# Side-chain choices in a minibinder against a bacterial HNH endonuclease

The target is a bacterial HNH endonuclease: MNRWNIPDWLEQEVTQRDTHCVYCGVEFSHSSQSRKSRPSWEHIINDATIITRSNIARCCVSCNASKGAKPLPVWLESSYCKNRNITKDSVAPVVRNALESDPFLKLY

The starting design is a 63-residue minibinder: QPRKKTKKERKENRKIVIPIAKILRRAFYQTTEALPDSGELKEKKEFMDLMSKIAKIQIRIIQ

A model of the two together, with the target as the first chain:
């Protein structure tokens, strides 16, 4: 279990699924990358108790830092996302599915 | 014809609703992950529809 309380089976599954940043699409590789492009653990809905395939993802350090604790719909309207063409339509399927299926999105 | 809520009223309603919504949101994610994509699709759809109805009411309370 890592420091985000992600069990090993989920870590392995998400690492296999998310070969690119779920937000900006940068590829995670074994080759040398900038520190900002390397993978980090992401809660799509910013609630650390939601430890599921549908909420746990990999995104680059840059997107993680920019999003922080912001609600996903709010962050997608940020200048960071606009400047990088990160939209509800360009994000990975796991993120798009949360946007489409989570009925609590507008609460906070 | 509900009247326009004050900023103070919306803040107080959020104090009540948001903790409950966090619990329900976690249950939503955990339950939908546990339900199979096949075989029990009707029950998964019914659960998601129920949660959507609850969320809509909660959104109206805090607006």

The site combines a target loop, running from Ile45 to Asn55, with a largely helical stretch near the C-terminus, where acidic Asp102 lies beside hydrophobic Pro103, Phe104 and Leu107. Helix 1 of the binder spans both regions, while helix 2 rests against the hydrophobic one. All structures and outcomes here are computed rather than measured. Each candidate mutates the running best, initially the starting design, and is compared with it.

1. Arg25Ile, Gln30Ser and Glu33Asp alter helix 1. Arg25 and Glu33 form salt bridges with target Asp102 and Arg53, respectively, while Gln30 grazes the loop. The result is a large predicted loss. No reliable pose emerges, possibly because both charge pairs are disturbed.

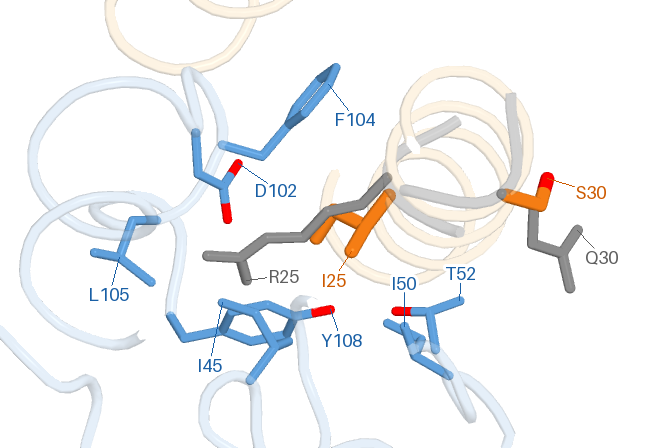
Arg25Ile and Gln30Ser are shown with old side chains in gray, new ones in orange, and target residues, including Thr52 and Asp102, in blue. Here and below, any dashes link polar atoms that lie close in one sampled model; the description keeps to bonds found in a majority of the models.

2. This candidate combines Arg25Phe, Phe28Met and Met51Tyr. Arg25 pairs with target Asp102, Phe28 covers target Ser101 through Pro103, and Met51, on helix 2, touches target Phe104. Computed binding goes down sharply. The binder cannot be placed with confidence, and no single mutation can be blamed.

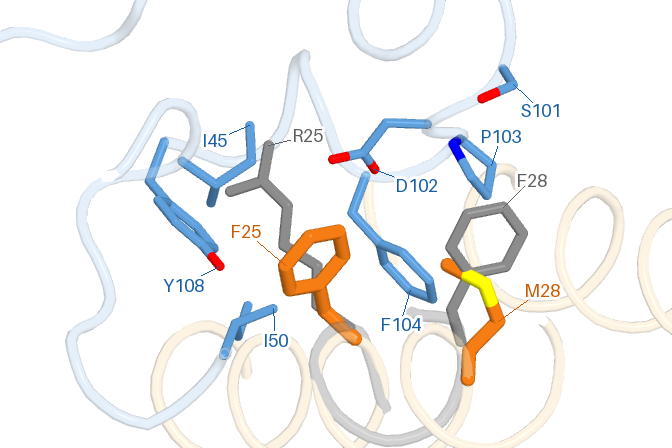
Arg25Phe and Phe28Met are overlaid on the earlier pose, near target Asp102, Pro103 and Phe104.

3. Ile18Met changes a helix 1 residue lying against target Leu107 and Tyr108. Predicted binding is improved, and this becomes the running best. Methionine touches the same residues, so the contacts do not explain the gain, though its flexible, unbranched chain may fit them more comfortably.

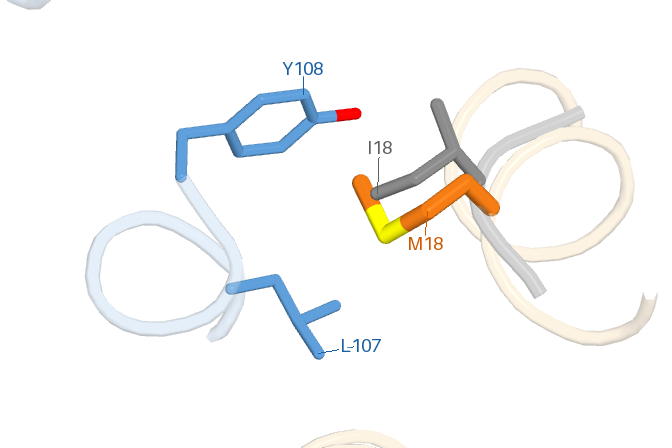
Ile18Met is shown beside target Leu107 and Tyr108.

4. Leu24Tyr replaces a helix 1 leucine that meets target Phe104. A large predicted loss follows. The tyrosine finds no stable partner, and binder Gln58 loses contact with target Leu107, suggesting that the bulkier ring fits poorly and shifts the binder.

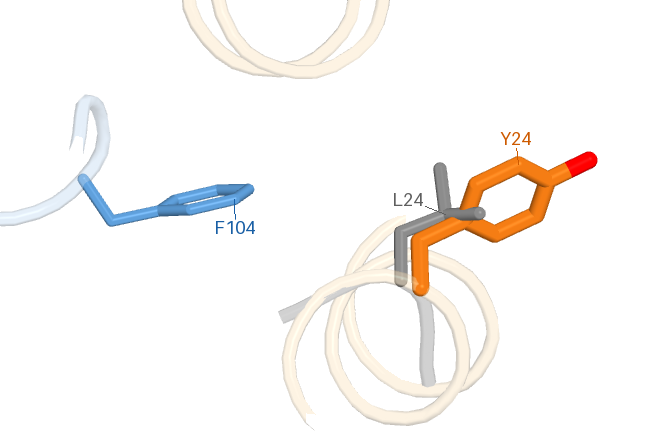
Leu24Tyr is shown with target Phe104.

5. Tyr29Leu on helix 1 accompanies Gln58Trp and Ile59Leu on helix 2. Tyr29 nestles against the target loop and hydrogen-bonds to target Asp102. Gln58 and Ile59 touch target Leu107, with Ile59 also reaching target Lys106. Predicted binding is greatly reduced. With no dependable pose, removal of the tyrosine is only one possible cause.

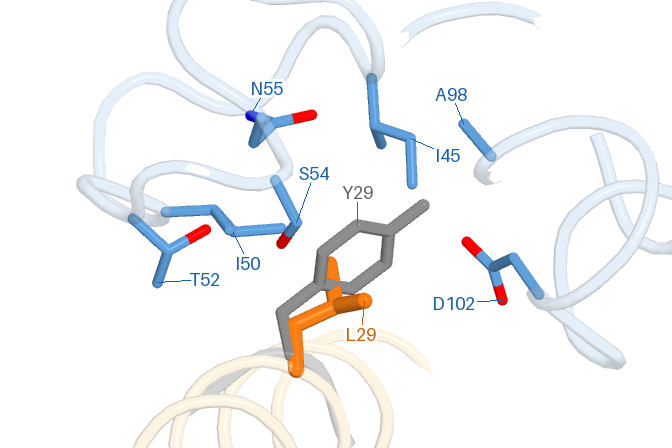
Tyr29Leu appears among target Ile45, Ile50 and Asp102.

6. Phe28Gln, Glu33Lys and Ile59Leu come together. Phe28 covers target Ser101 through Pro103, Glu33 pairs with target Arg53, and Ile59 meets target Lys106 and Leu107. Computed binding drops steeply. Gln28 only brushes the target, Lys33 has no lasting contact, and Leu59 keeps its partners. Lost aromatic packing and charge repulsion near target Arg53 may both contribute.

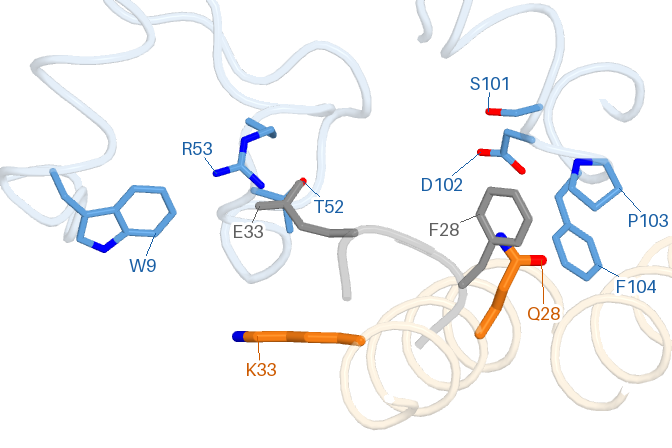
Phe28Gln and Glu33Lys appear with target Arg53, Pro103 and Phe104.

7. Tyr29Arg alone replaces the ring that touches target Ile45 and Ile50 and bonds to target Asp102. The predicted loss is large, and no convincing pose remains. Although arginine could pair with aspartate, its charged tip probably suits the neighbouring isoleucines poorly.

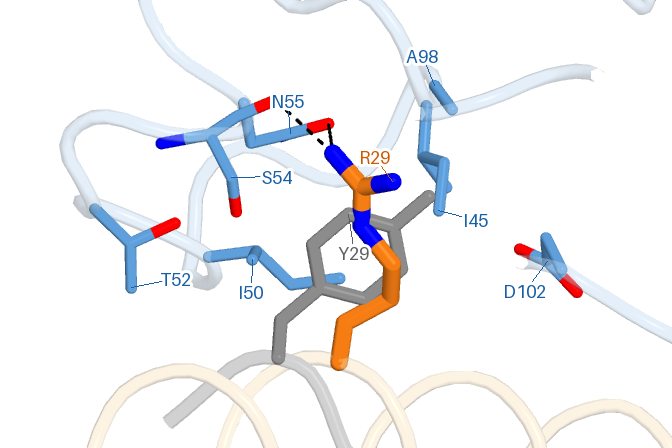
Tyr29Arg is shown near target Ile45, Ile50 and Asp102.

8. Arg25Phe is now made on its own. Besides its salt bridge to target Asp102, Arg25 lies along target Ile45, Phe104 and Tyr108. Predicted binding is severely reduced. The binder's placement is uncertain, but a nonpolar ring may leave the aspartate covered and short of a polar partner.

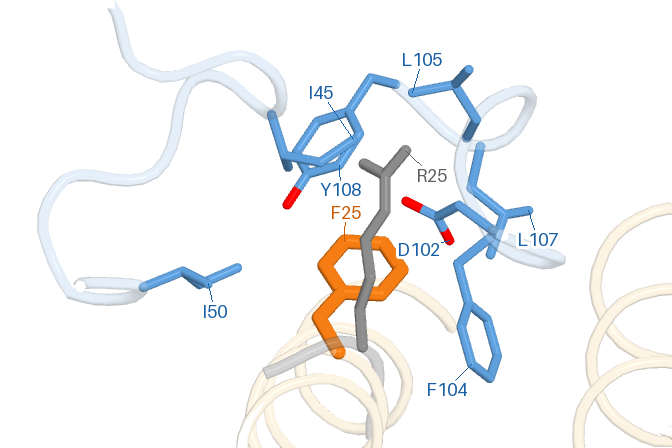
Arg25Phe is shown with target Asp102, Phe104 and Tyr108.

9. Arg25Ile exchanges the same partner of target Asp102 for a branched hydrocarbon. Computed binding goes down markedly. Ile25 still touches target Phe104 and Tyr108 but misses Ile45 and Asp102, suggesting that hydrophobic contact alone is insufficient here.

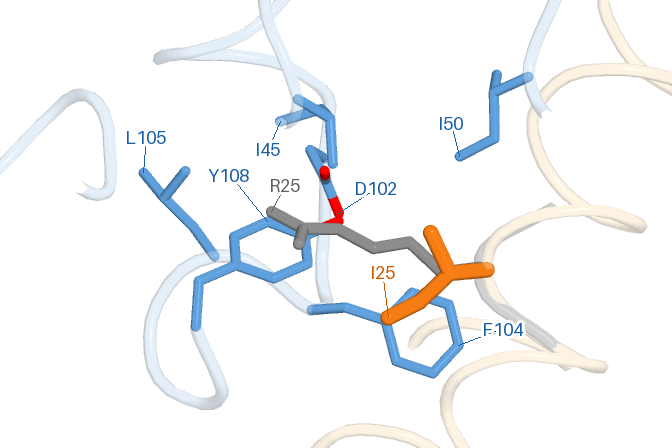
Arg25Ile appears with target Ile45, Asp102, Phe104 and Tyr108.

10. Met18Phe, Ile59Lys and Ile62Lys change residues that surround target Leu107 from both helices. The candidate shows a large predicted loss. Phe18 retains only target Tyr108, and Lys59 scarcely reaches Leu107. Lys62 gains a hydrogen bond to that leucine's backbone, while binder Arg14 loses its own. Poorer hydrophobic cover is a likely cause, though the mutations' effects cannot be separated.

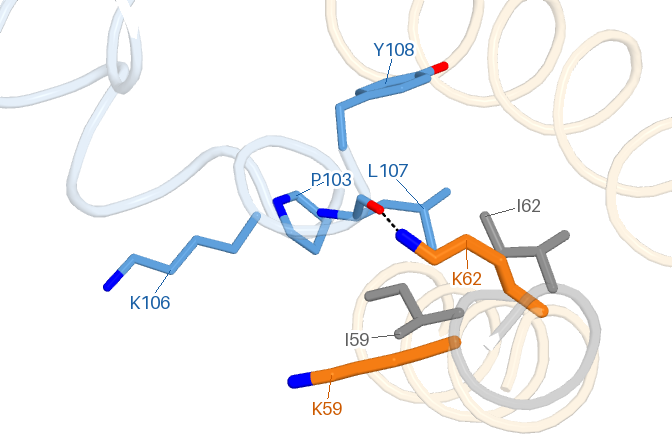
Ile59Lys and Ile62Lys are shown near target Lys106, Leu107 and Tyr108.

11. Lys22Ser shortens a helix 1 residue that only skims target Asp47 and Tyr108. Predicted binding is essentially unchanged, and the mutation is not kept. Serine makes equally faint contact, so this position seems to contribute little.

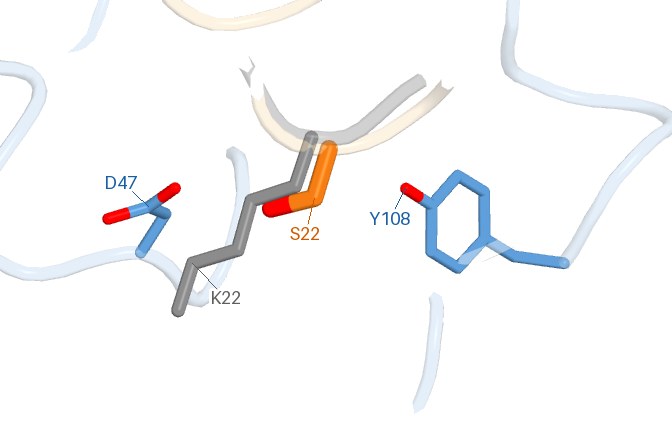
Lys22Ser appears with target Asp47 and Tyr108.

12. Met18Leu joins Ala55Val and Gln58Trp. Met18 and Gln58 touch target Leu107, while Ala55, on helix 2, sits against target Pro103 and Phe104. Computed binding falls far below that of the running best. Larger side chains at 55 and 58 might crowd the interface, but there is no trustworthy pose to confirm this.

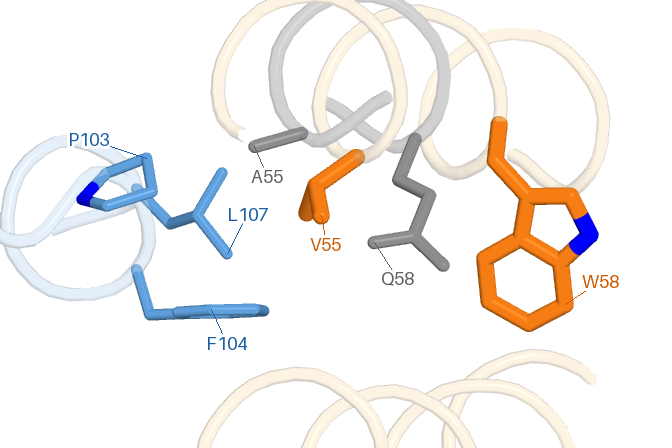
Ala55Val and Gln58Trp are shown with target Pro103, Phe104 and Leu107.

13. Tyr29Asn puts a small amide in place of the ring linking the target's loop and Asp102. Predicted binding is reduced. Asn29 touches only target Ile50, and binder Phe28 loses target Ser101 and Asp102. Asparagine appears too short to span the site as tyrosine does.

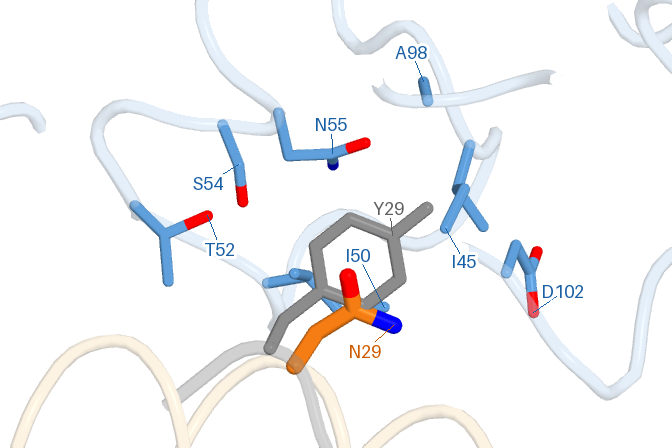
Tyr29Asn appears near target Ile45, Ile50 and Asp102.

14. Arg25Gln substitutes a neutral amide for the arginine paired with target Asp102. Computed binding goes up, making this the running best. Gln25 hydrogen-bonds to the aspartate and still meets target Ile45 and Phe104. Nearby, binder Arg26 gains a salt bridge to target Asp47, and binder Gln30 bonds to the backbone of target Thr49. Taken with the phenylalanine and isoleucine results, this suggests that position 25 needs a hydrogen-bond donor, which need not be charged.

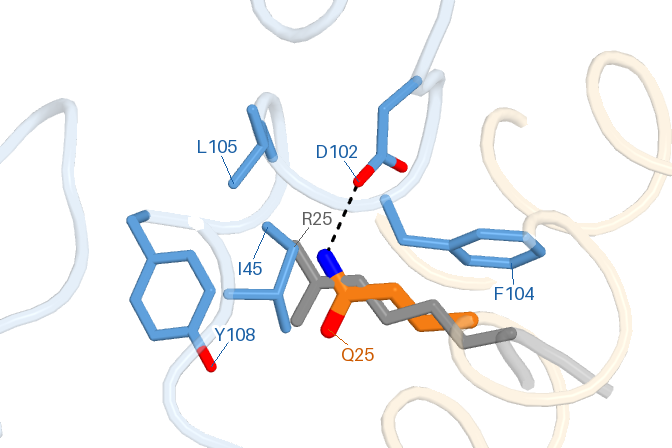
Arg25Gln is shown with target Ile45, Asp102 and Phe104.

15. Tyr29Arg, Glu33Ile and Ala55Leu are combined. The original residues engage target Asp102, Arg53 and Phe104, respectively, among others. There is a large predicted loss, with no credible pose. Tyr29Arg was damaging alone and may be enough to explain it.

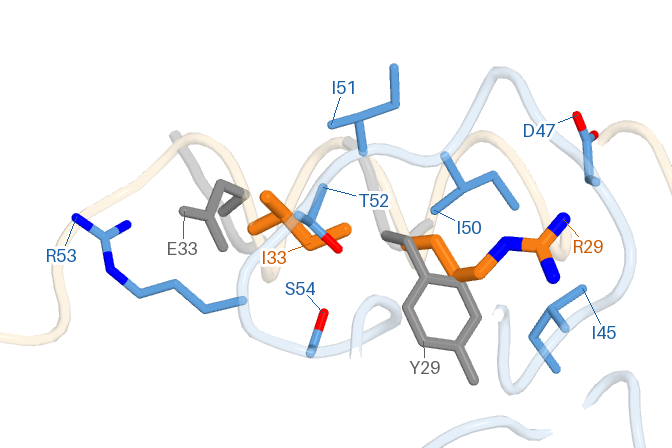
Tyr29Arg and Glu33Ile are overlaid on the earlier pose, near target Ile50, Thr52 and Arg53.

16. Ile59Leu alone moves the branch point of a side chain touching target Lys106 and Leu107. Computed binding stays about level, so the running best stands. Leu59 keeps only the Leu107 contact, which binder Gln58 also picks up. The two isomers seem interchangeable here.

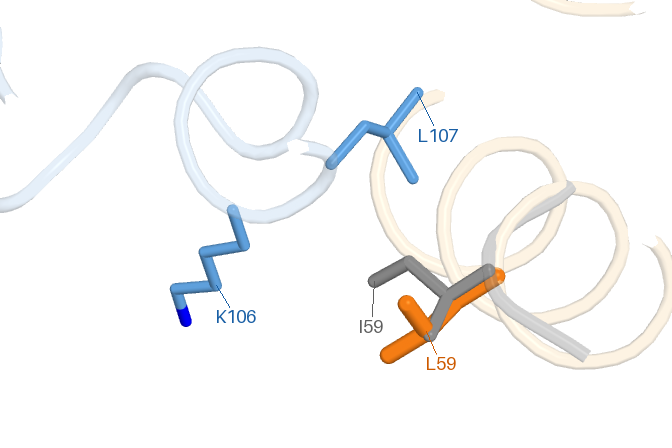
Ile59Leu appears beside target Lys106 and Leu107.

17. Pro36Glu on helix 1 accompanies Lys56Asp and Ile59Leu on helix 2. Neither Pro36 nor Lys56 contacts the target consistently, while Ile59 meets target Lys106 and Leu107. The outcome is a predicted gain, and all three mutations are kept. Asp56 forms a salt bridge with target Lys106, and Leu59 retains both partners. Glu36 makes no stable contact, but neighbouring Asp37 now pairs with target Arg53. Better charge matching is a plausible reason, although neither Pro36Glu nor Lys56Asp is tested alone.

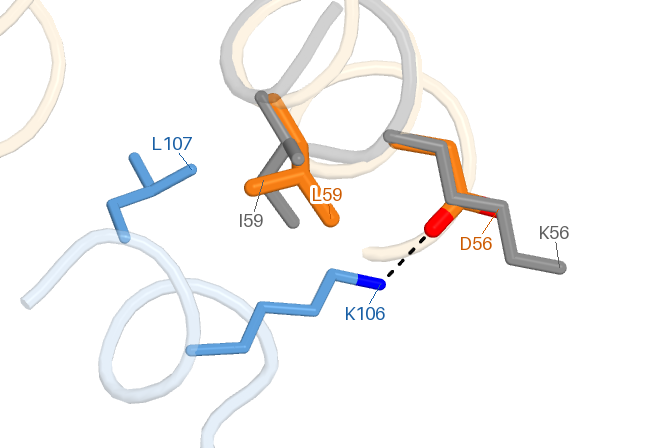
Ile59Leu and Lys56Asp are shown with target Lys106 and Leu107.

Candidate 17 is the best overall, with a confidently modelled interface and predicted binding far above that of the start. It carries Ile18Met, Arg25Gln, Pro36Glu, Lys56Asp and Ile59Leu.

Its sequence is: QPRKKTKKERKENRKIVMPIAKILQRAFYQTTEALEDSGELKEKKEFMDLMSKIADIQLRIIQ

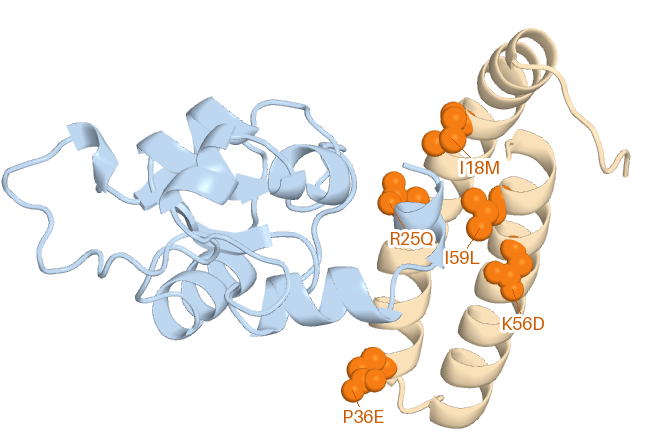
The final complex shows the target in pale blue and the binder in pale orange, with side chains that differ from the start as orange spheres.

For this target, the predictions favor hydrogen-bond donors to its Asp102, set within close hydrophobic packing. On binder helix 1, that means glutamine at 25 and tyrosine at 29, whose ring also reaches the target loop. Binder Leu24, Phe28, Met51 and the small Ala55 cover the target's Pro103 and Phe104 patch, although only position 24 is tested alone. Methionine at 18, leucine or isoleucine at 59, and isoleucine at 62 enclose target Leu107. At the edges, acidic residues at 33 and 37 face target Arg53, and another at 56 faces target Lys106.

The predictions argue against nonpolar residues at 25, arginine or asparagine at 29, and tyrosine at 24. With less certainty, because the evidence comes from combined mutations, they also discourage lysine at 33, 59 or 62 and extra bulk at 55 or 58.